Scientist: The target is Centromere protein X from Ursus: MEETGGGFRKDLVSKLLQLHFTDGKTKVSGDALWLMAELLTIFVVETAVRSIRQAQAEDLALVDVDQLEKVLPQLLLDF

The starting binder is an antibody Fv: VH: QVQLVQSGPEVKKPGTSMKISCKASGFNIALLQIQWVRQARGQRLEWIGWIKVLLNETNYAQKFQERVTITRDMSTSTAYMELSSLRSEDTAVYYCAARLAFTISDQYWGQGTLVTVSS VL: DIQMTQSPSSLSASVGDRVTITCRASQSVGTNLNWYQQKPGRAPKLLIYAATRLQSGVPSRFSGSGSGTDFTLTISSLQPEDFATYYCQQTYSVPYTFGQGTKLEIK

Structure prediction before any mutation:
């Protein structure tokens, strides 16, 4: 019935997309919502893992924008 | 967790084509990059190409460019690799291997498919 | 294509030995380097990714080092299950080429 966990909920993704559907006719299938939610979850988790490792390599306790800037270029290539 | 199951062994004559399937379960195949690698008996692993399933984007090693086609069917959760104009030196075990998009750890390998090319 | 050369092609060692296998790339691959273990009749198993990072579930006696063109896989204390063939693979640019392998045999 209900989904729980650390991922993106499909109802959240659906609401975000609906804010941008201005023509009244465009819809997103349940399968497409599932795929988008899973893809976002993988992206966020992998960004976090690499950013934490980057901060540790710099002997820092904080993941800041600098750490994201260092990891995101390669992350996007690893699609 | 992702599991990859490949089609069974094949015996082929030179000059024909072969097509191996690689069925993914445990994840939506669209979330995967699937690569193909082969290994002749006693030889090193040889990279053939990959497909980024969501994008339907492929990349092939130049050696195979004119003979290989990698495709996928998202409705059956299956990737395929077809190699044409087979020669005896194409005799090898062929593997599919997957990773999730954005990741470089955690690889999932199929069990391998022996293709024998003999006259 | 980036050529990967492993050394040695084979070696014999005893349980408990420290073993070092090297891999050299024909041009820099940064840290884009994987190490695999393969036993006969089996698919390769990822040991090390990004040159130095231990794959989940792989024993800590395995370690990787290096960047650029020169890379090393080290097994600090050989176990009976470690007798296998080891491959490096560069993941910097297609085609993602493998080394010729290093066969590790029991002495």
């Amino acid at each position: 019935m209900e989904e729980t966990g650390g991922g993106f909920r499909k109802d959240l993704v659906s609401k975000l997309l609906q804010l941008h559907f201005t023509d009244g006719k465009t819809k997103v299938s349940g399968d497409a919502l599932w795929l988008m939610a899973e893809l976002l979850t993988i992206f966020v988790v992998e960004t976090a893992v690499r950013s934490i490792r980057q901060a540790q390599a710099e002997d820092l306790a904080l993941v800041d924008v600098d750490q994201l800037e260092k990891v995101l270029p390669q992350l996007l290539l690893d699609f | 967790q992702v599991q990859l199951v490949q089609s069974g062994p094949e015996v082929k004559k030179p000059g024909t084509s072969m097509k191996i399937s690689c069925k993914a379960s445990g994840f939506n195949i669209a979330l995967l990059q699937i690569q193909w690698v082969r290994q002749a008996r006693g030889q090193r692993l040889e990279w053939i190409g990959w497909i980024k399933v969501l994008l339907n984007e492929t990349n092939y090693a130049q050696k195979f460019q004119e003979r290989v086609t990698i495709t996928r069917d998202m409705s059956t959760s299956t990737a395929y690799m077809e190699l044409s104009s087979l020669r005896s030196e194409d005799t090898a075990v062929y593997y599919c291997a997957a990773r999730l998009a954005f990741t470089i750890s955690d690889q999932y390998w199929g069990q391998g498919t022996l293709v024998t090319v003999s006259s | 294509d980036i050529q990967m050369t492993q050394s040695p092609s084979s070696l014999s060692a005893s349980v408990g030995d420290r073993v070092t296998i090297t891999c050299r790339a024909s041009q820099s691959v940064g840290t884009n380097l994987n190490w695999y273990q393969q036993k006969p009749g089996r698919a390769p198993k990822l040991l090390i990714y990004a040159a130095t990072r231990l794959q989940s579930g792989v024993p800590s006696r395995f370690s990787g080092s290096g960047s650029g063109t020169d890379f090393t896989l080290t097994i600090s204390s050989l176990q009976p299950e470690d007798f296998a063939t080891y491959y490096c693979q560069q993941t910097y640019s297609v085609p993602y080429t493998f080394g010729q392998g290093t066969k590790l045999e029991i002495k």

What does the site look like?

Colleague: It is mostly helical. The target offers hydrophobic Leu35, Leu39, Ile42, Phe43 and Leu75, with Phe79 in a loop at the chain's end and charged residues such as Glu46, Arg50, Arg53 and Asp78 alongside. The heavy-chain CDR loops make most of the contacts. Numbering runs sequentially along each chain, not by an antibody scheme. Every structure and binding effect here is computed rather than measured.

Scientist: True or false: heavy-chain Leu31Pro/Lys52Arg would outperform the starting design.

Colleague: False, it is predicted to underperform badly. Heavy-chain Leu31 in CDR-H1 lies against the target's Leu35, Glu38, Leu39 and Ile42, and Lys52 in CDR-H2 rests on target Phe79. The variant cannot be placed reliably. Proline may shrink that contact and distort the loop, but the arginine could share the blame.

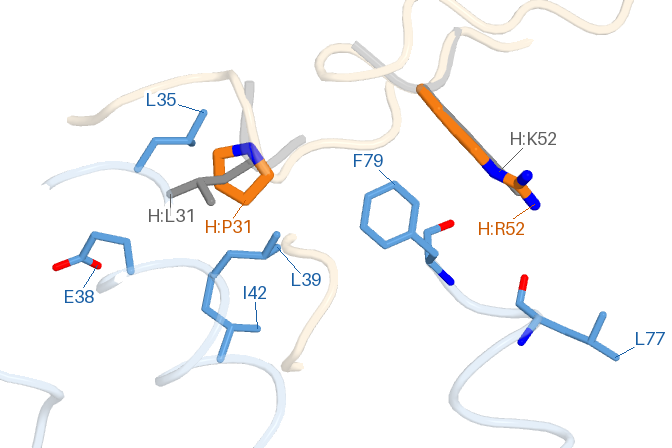
Heavy-chain Leu31Pro/Lys52Arg laid onto the earlier pose, with old side chains gray, new ones orange, and target residues including Leu35, Ile42 and Phe79 blue. Only one of the repeated predictions is pictured each time, with dashes for its possible hydrogen bonds; the description keeps to bonds found in a majority of the models.

Scientist: Would it bind better or worse after heavy-chain Leu55Ile/Ala101Leu?

Colleague: Better, by prediction, so this becomes the running best. Position 55 in CDR-H2 and position 101 in CDR-H3 touch target Phe79 both before and after. Leucine may cover that ring more fully than alanine, though the step doesn't separate the mutations. The gain comes even though heavy-chain Leu54 loses target Phe79 and heavy-chain Phe102 loses target Glu46.

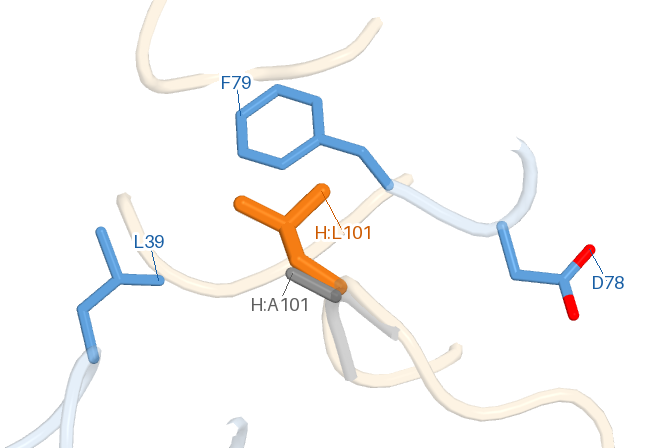
Heavy-chain Ala101Leu with target Leu39, Asp78 and Phe79.

Scientist: Heavy-chain Asn28Gly/Ala30Gly: good idea or bad idea for binding?

Colleague: Bad idea; predicted binding drops sharply. In CDR-H1, Asn28 sits against target Trp34 and Ala30 against target Leu35. With the glycines, no dependable pose emerges. They remove both side chains and probably loosen the loop.

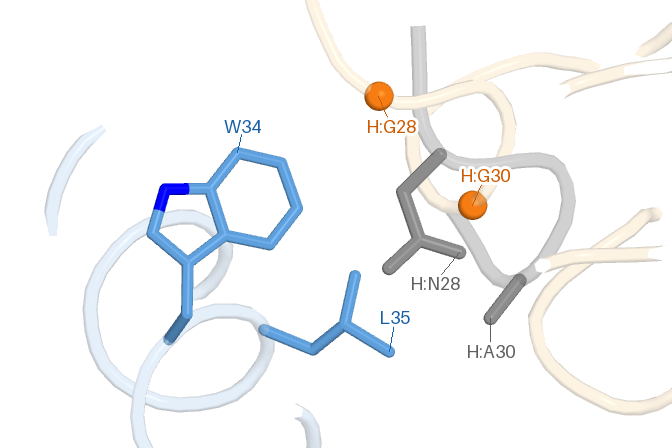
Heavy-chain Asn28Gly/Ala30Gly with target Trp34 and Leu35.

Scientist: Following heavy-chain Gln33Val, how does the binder compare with the running best?

Colleague: It is expected to bind comparably. Neither glutamine nor valine at this CDR-H1 position keeps a lasting contact with the target, so there seems little to gain or lose. The glutamine stays.

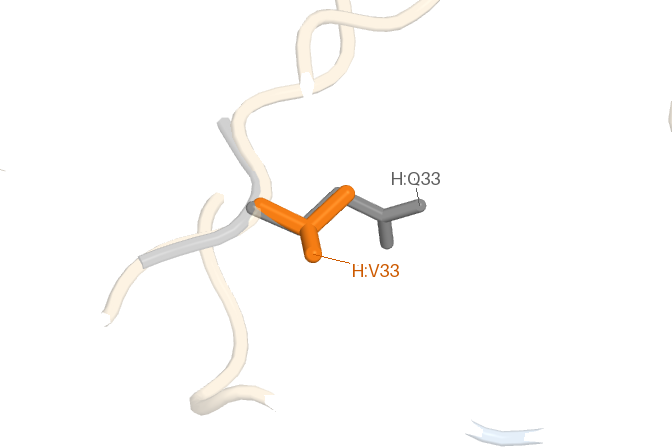
Heavy-chain Gln33Val, with no target residue close enough to draw.

Scientist: True or false: heavy-chain Ala30Trp would beat the running best.

Colleague: False, it should fall far short. The alanine's methyl group meets target Leu35, whereas the tryptophan variant has no trustworthy placement. This is a lone mutation, and the likely reading is that the spot has no room for a large ring.

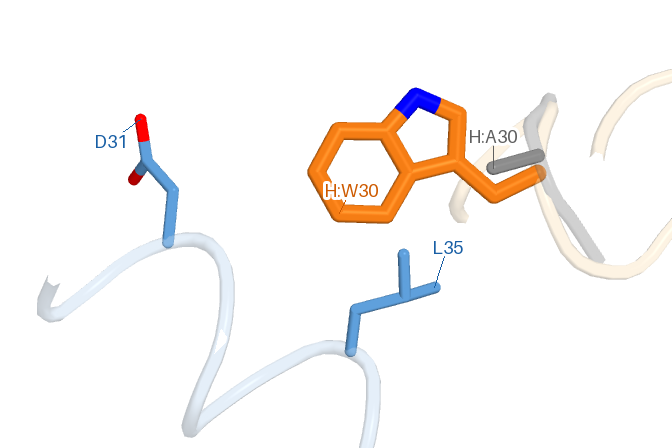
Heavy-chain Ala30Trp laid onto the earlier pose, with target Asp31 and Leu35.

Scientist: Better or worse after heavy-chain Gln107Phe?

Colleague: Neither, predicted binding is similar. This CDR-H3 position has no consistent contact with the target before or after, so the ring presumably finds nothing there to bury. It isn't kept.

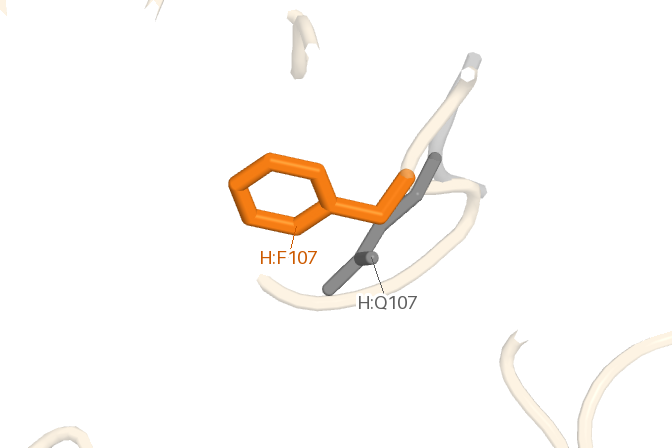
Heavy-chain Gln107Phe, with no target residue near enough to show.

Scientist: Is heavy-chain Asn28Tyr/Phe102Ile a good idea or a bad one?

Colleague: A bad one; modelled binding falls steeply. Heavy-chain Asn28 touches target Trp34, while Phe102 in CDR-H3 nestles among the target's Leu39, Ile42, Phe43, Leu75 and Phe79. Its backbone also hydrogen-bonds to target Arg50 and to the backbone of target Asp78. The variant has no convincing pose. Isoleucine may fill that hydrophobic patch poorly, though the tyrosine could also hurt.

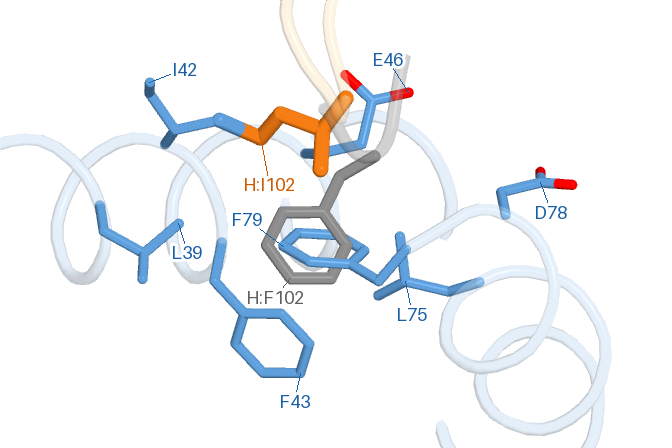
Heavy-chain Phe102Ile with target residues including Leu39, Ile42, Phe43, Leu75 and Phe79.

Scientist: How does heavy-chain Leu31Lys/Leu101Tyr compare with the running best?

Colleague: It is predicted to bind far worse. Heavy-chain Leu31 covers the target helix from Leu35 to Ile42, and heavy-chain Leu101 meets target Phe79. Where their replacements sit is uncertain. Lysine would bring a charge into mostly nonpolar surroundings, despite target Glu38 nearby, and tyrosine may crowd its neighbours.

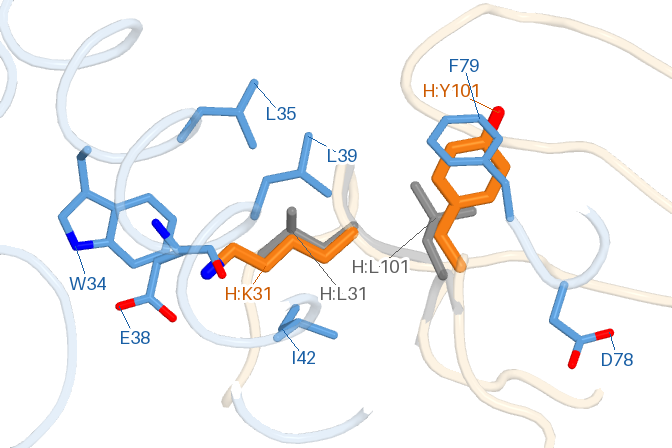
Heavy-chain Leu31Lys/Leu101Tyr laid onto the earlier pose, with target residues including Leu35, Glu38, Ile42 and Phe79.

Scientist: True or false: heavy-chain Leu100Phe/light-chain Arg53Thr would outperform the running best.

Colleague: False, it is expected to underperform. In CDR-H3, phenylalanine keeps the leucine's contact with target Ile42. In CDR-L2, threonine only grazes the target's own Arg53, which the arginine lies against despite their like charges. Meanwhile heavy-chain Arg99 loses its hydrogen bonds to the backbone of target Asp78 and Phe79, and heavy-chain Phe102 loses target Ile42. Those losses plausibly outweigh any relief of repulsion.

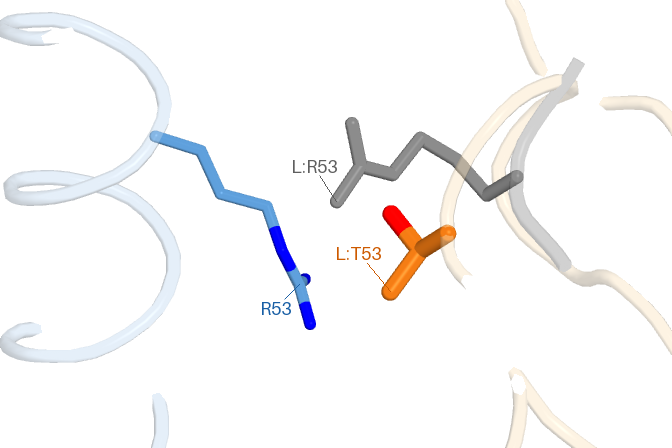
Light-chain Arg53Thr with target Arg53.

Scientist: Would binding be better or worse after heavy-chain Leu31Val/Leu101His?

Colleague: Much worse, the prediction says, and the binder has no settled position. Valine is still hydrophobic, but may be too short to reach across the target's Leu35, Glu38, Leu39 and Ile42 as leucine does. Histidine offers target Phe79 a more polar partner. Either could be responsible.

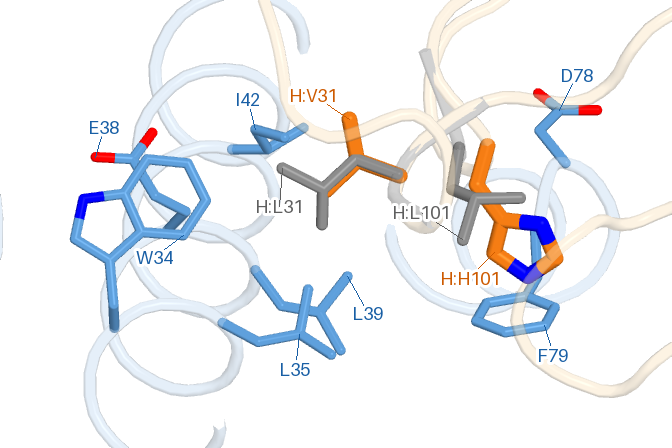
Heavy-chain Leu31Val/Leu101His laid onto the earlier pose, with target residues including Leu35, Leu39, Ile42 and Phe79.

Scientist: Heavy-chain Ala30Gly/Phe102Tyr: good idea or bad?

Colleague: Bad; computed binding plunges, and no reliable pose remains. Glycine removes the methyl that meets target Leu35. Tyrosine keeps the ring but adds a hydroxyl, which may be costly to bury near target Phe43 and Leu75. The two effects can't be separated here.

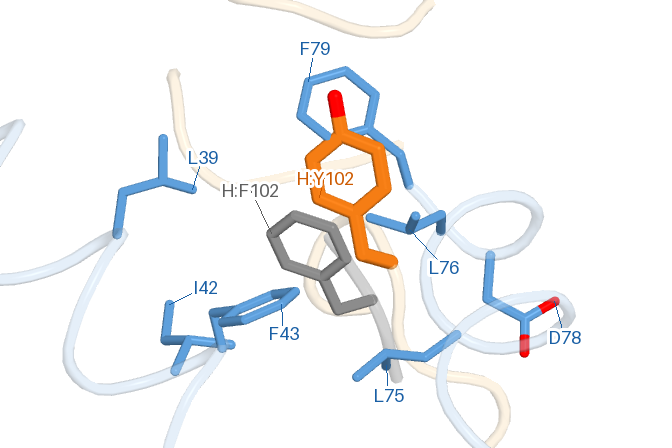
Heavy-chain Phe102Tyr laid onto the earlier pose, with target residues including Leu39, Phe43, Leu75 and Phe79.

Scientist: Following heavy-chain Ile104Val/light-chain Arg53Val, how does the binder compare?

Colleague: It binds comparably in the prediction, so neither mutation is kept. The CDR-H3 valine still rests on target Asp78, and the light-chain valine touches target Arg53 without the like charge. Heavy-chain Ile55 loses target Phe79. Small gains and losses may cancel.

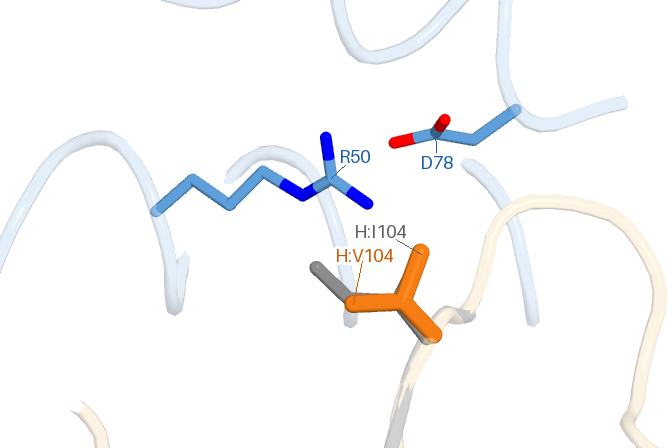
Heavy-chain Ile104Val with target Arg50 and Asp78.

Scientist: True or false: heavy-chain Ile55Asp/light-chain Tyr49Asn would beat the running best.

Colleague: False, it is predicted to do far worse. Heavy-chain Ile55 leans on target Phe79, and Tyr49 in the light-chain framework just brushes target Arg53. The variant can't be positioned with confidence. Aspartate is probably a poor partner for a phenyl ring, and losing the tyrosine might disturb the neighbouring loops.

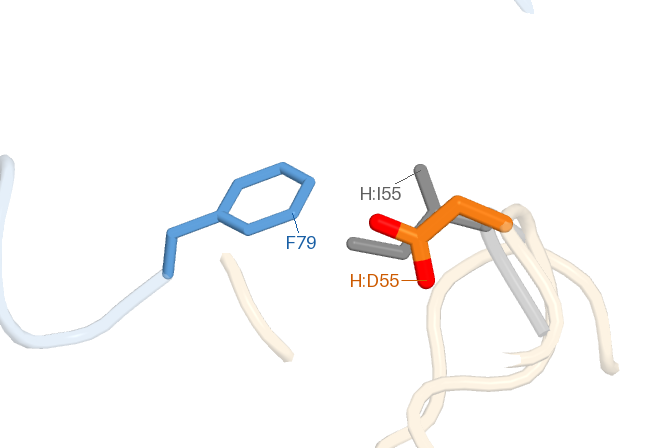
Heavy-chain Ile55Asp laid onto the earlier pose, with target Phe79.

Scientist: Better or worse after heavy-chain Asp106Lys/light-chain Arg53Leu?

Colleague: Better, as modelled, and both join the running best. Leucine keeps the contact with target Arg53 while removing the like charge. Threonine and valine also remove that charge in steps that bring no gain, so leucine's longer nonpolar side chain may matter, or the accompanying mutations may. Position 106 in CDR-H3 has no stable target contact either way, so contacts can't explain any share it has.

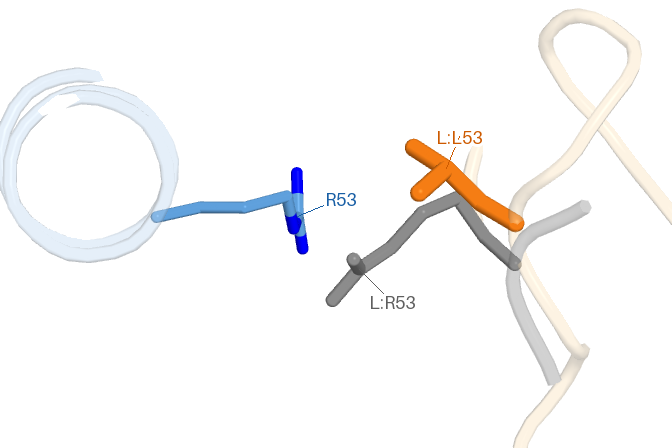
Light-chain Arg53Leu with target Arg53.

Scientist: Good idea or bad idea: heavy-chain Thr103Val?

Colleague: Good idea, predicted affinity rises, and the mutation is carried forward. This CDR-H3 threonine only skims the target's Ile42, Glu46 and Asp78, whereas valine settles against Glu46. Swapping a hydroxyl for a methyl preserves the shape and probably suits the nonpolar stem of that glutamate.

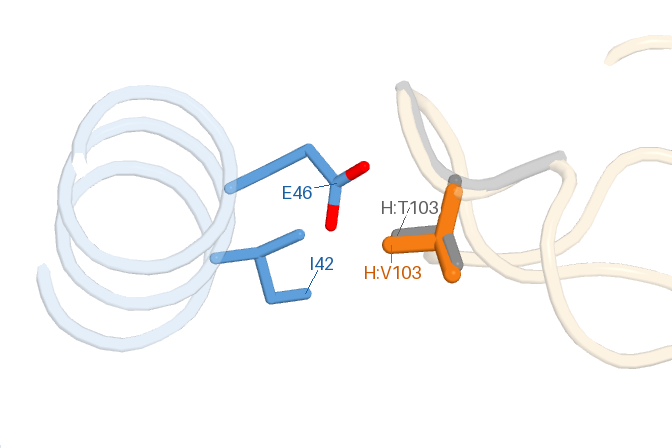
Heavy-chain Thr103Val with target Ile42 and Glu46.

Scientist: How does heavy-chain Ile104Trp compare with the running best?

Colleague: It is expected to bind worse. Tryptophan keeps isoleucine's contact with target Asp78 and adds a hydrogen bond to it. However, light-chain Tyr49 loses the hydrogen bond it makes to target Arg53 in the running best. The bulky ring may shift the interface enough to cost more than its new bond earns.

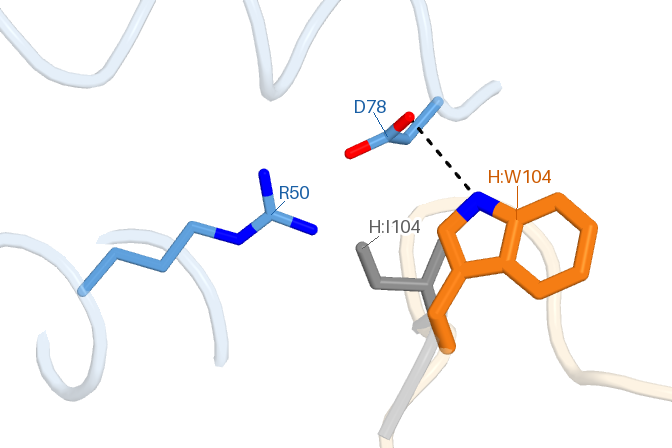
Heavy-chain Ile104Trp with target Arg50 and Asp78.

Scientist: True or false: heavy-chain Gln33Leu/Leu101Ala would outperform the running best.

Colleague: False, it underperforms in the prediction. Leucine at 33 gains only a glancing contact with target Phe79. Alanine at 101 still touches that residue, but heavy-chain Lys52 loses a hydrogen bond to its backbone. This fits a preference for leucine at 101, although the paired mutation leaves that unproven.

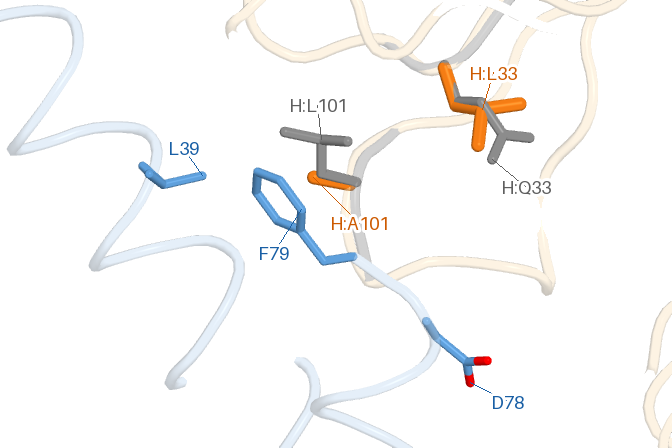
Heavy-chain Gln33Leu/Leu101Ala with target Leu39, Asp78 and Phe79.

Scientist: Which design is best overall?

Colleague: The one with heavy-chain Leu55Ile/Ala101Leu/Thr103Val/Asp106Lys and light-chain Arg53Leu. It is predicted to bind far better than the start, with moderate confidence in the modelled interface. Its sequence is: VH: QVQLVQSGPEVKKPGTSMKISCKASGFNIALLQIQWVRQARGQRLEWIGWIKVLINETNYAQKFQERVTITRDMSTSTAYMELSSLRSEDTAVYYCAARLLFVISKQYWGQGTLVTVSS VL: DIQMTQSPSSLSASVGDRVTITCRASQSVGTNLNWYQQKPGRAPKLLIYAATLLQSGVPSRFSGSGSGTDFTLTISSLQPEDFATYYCQQTYSVPYTFGQGTKLEIK

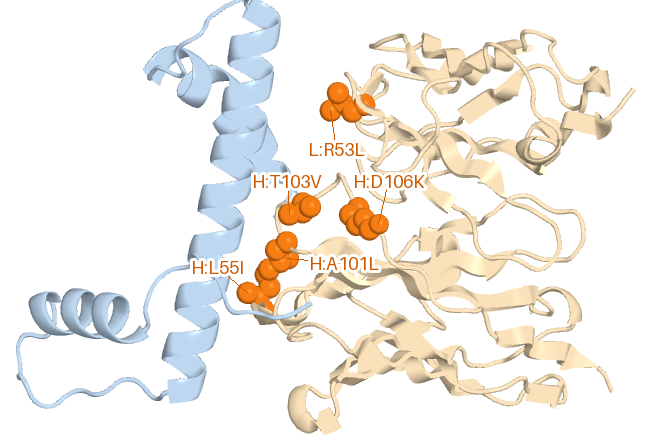
The whole final complex, with the target pale blue, the binder pale orange and the side chains that differ from the start as orange spheres.

Scientist: So what does this target want from a binder?

Colleague: The predictions favor closely fitted hydrophobic side chains, supported by hydrogen bonds to the target's terminal backbone. In CDR-H1, that means a small Ala30 on target Leu35 and Leu31 along the same helix. In CDR-H3, it means Leu100 on target Ile42, Leu101 on target Phe79, Phe102 among the target's Ile42, Phe43, Leu75 and Phe79, Val103 on target Glu46, and isoleucine or perhaps valine at 104 on target Asp78. Heavy-chain Arg99 and Lys52 bond to the backbone at the target's end. Facing target Arg53, the favored design has an uncharged light-chain Leu53 and a hydrogen bond from light-chain Tyr49.

They argue against tryptophan at heavy-chain 30 or 104. Less certainly, since these mutations come in pairs, they also disfavor glycines in CDR-H1, replacing heavy-chain Leu31 or Phe102, a ring at heavy-chain 100, and polar or charged replacements for the aliphatic side chains around target Phe79.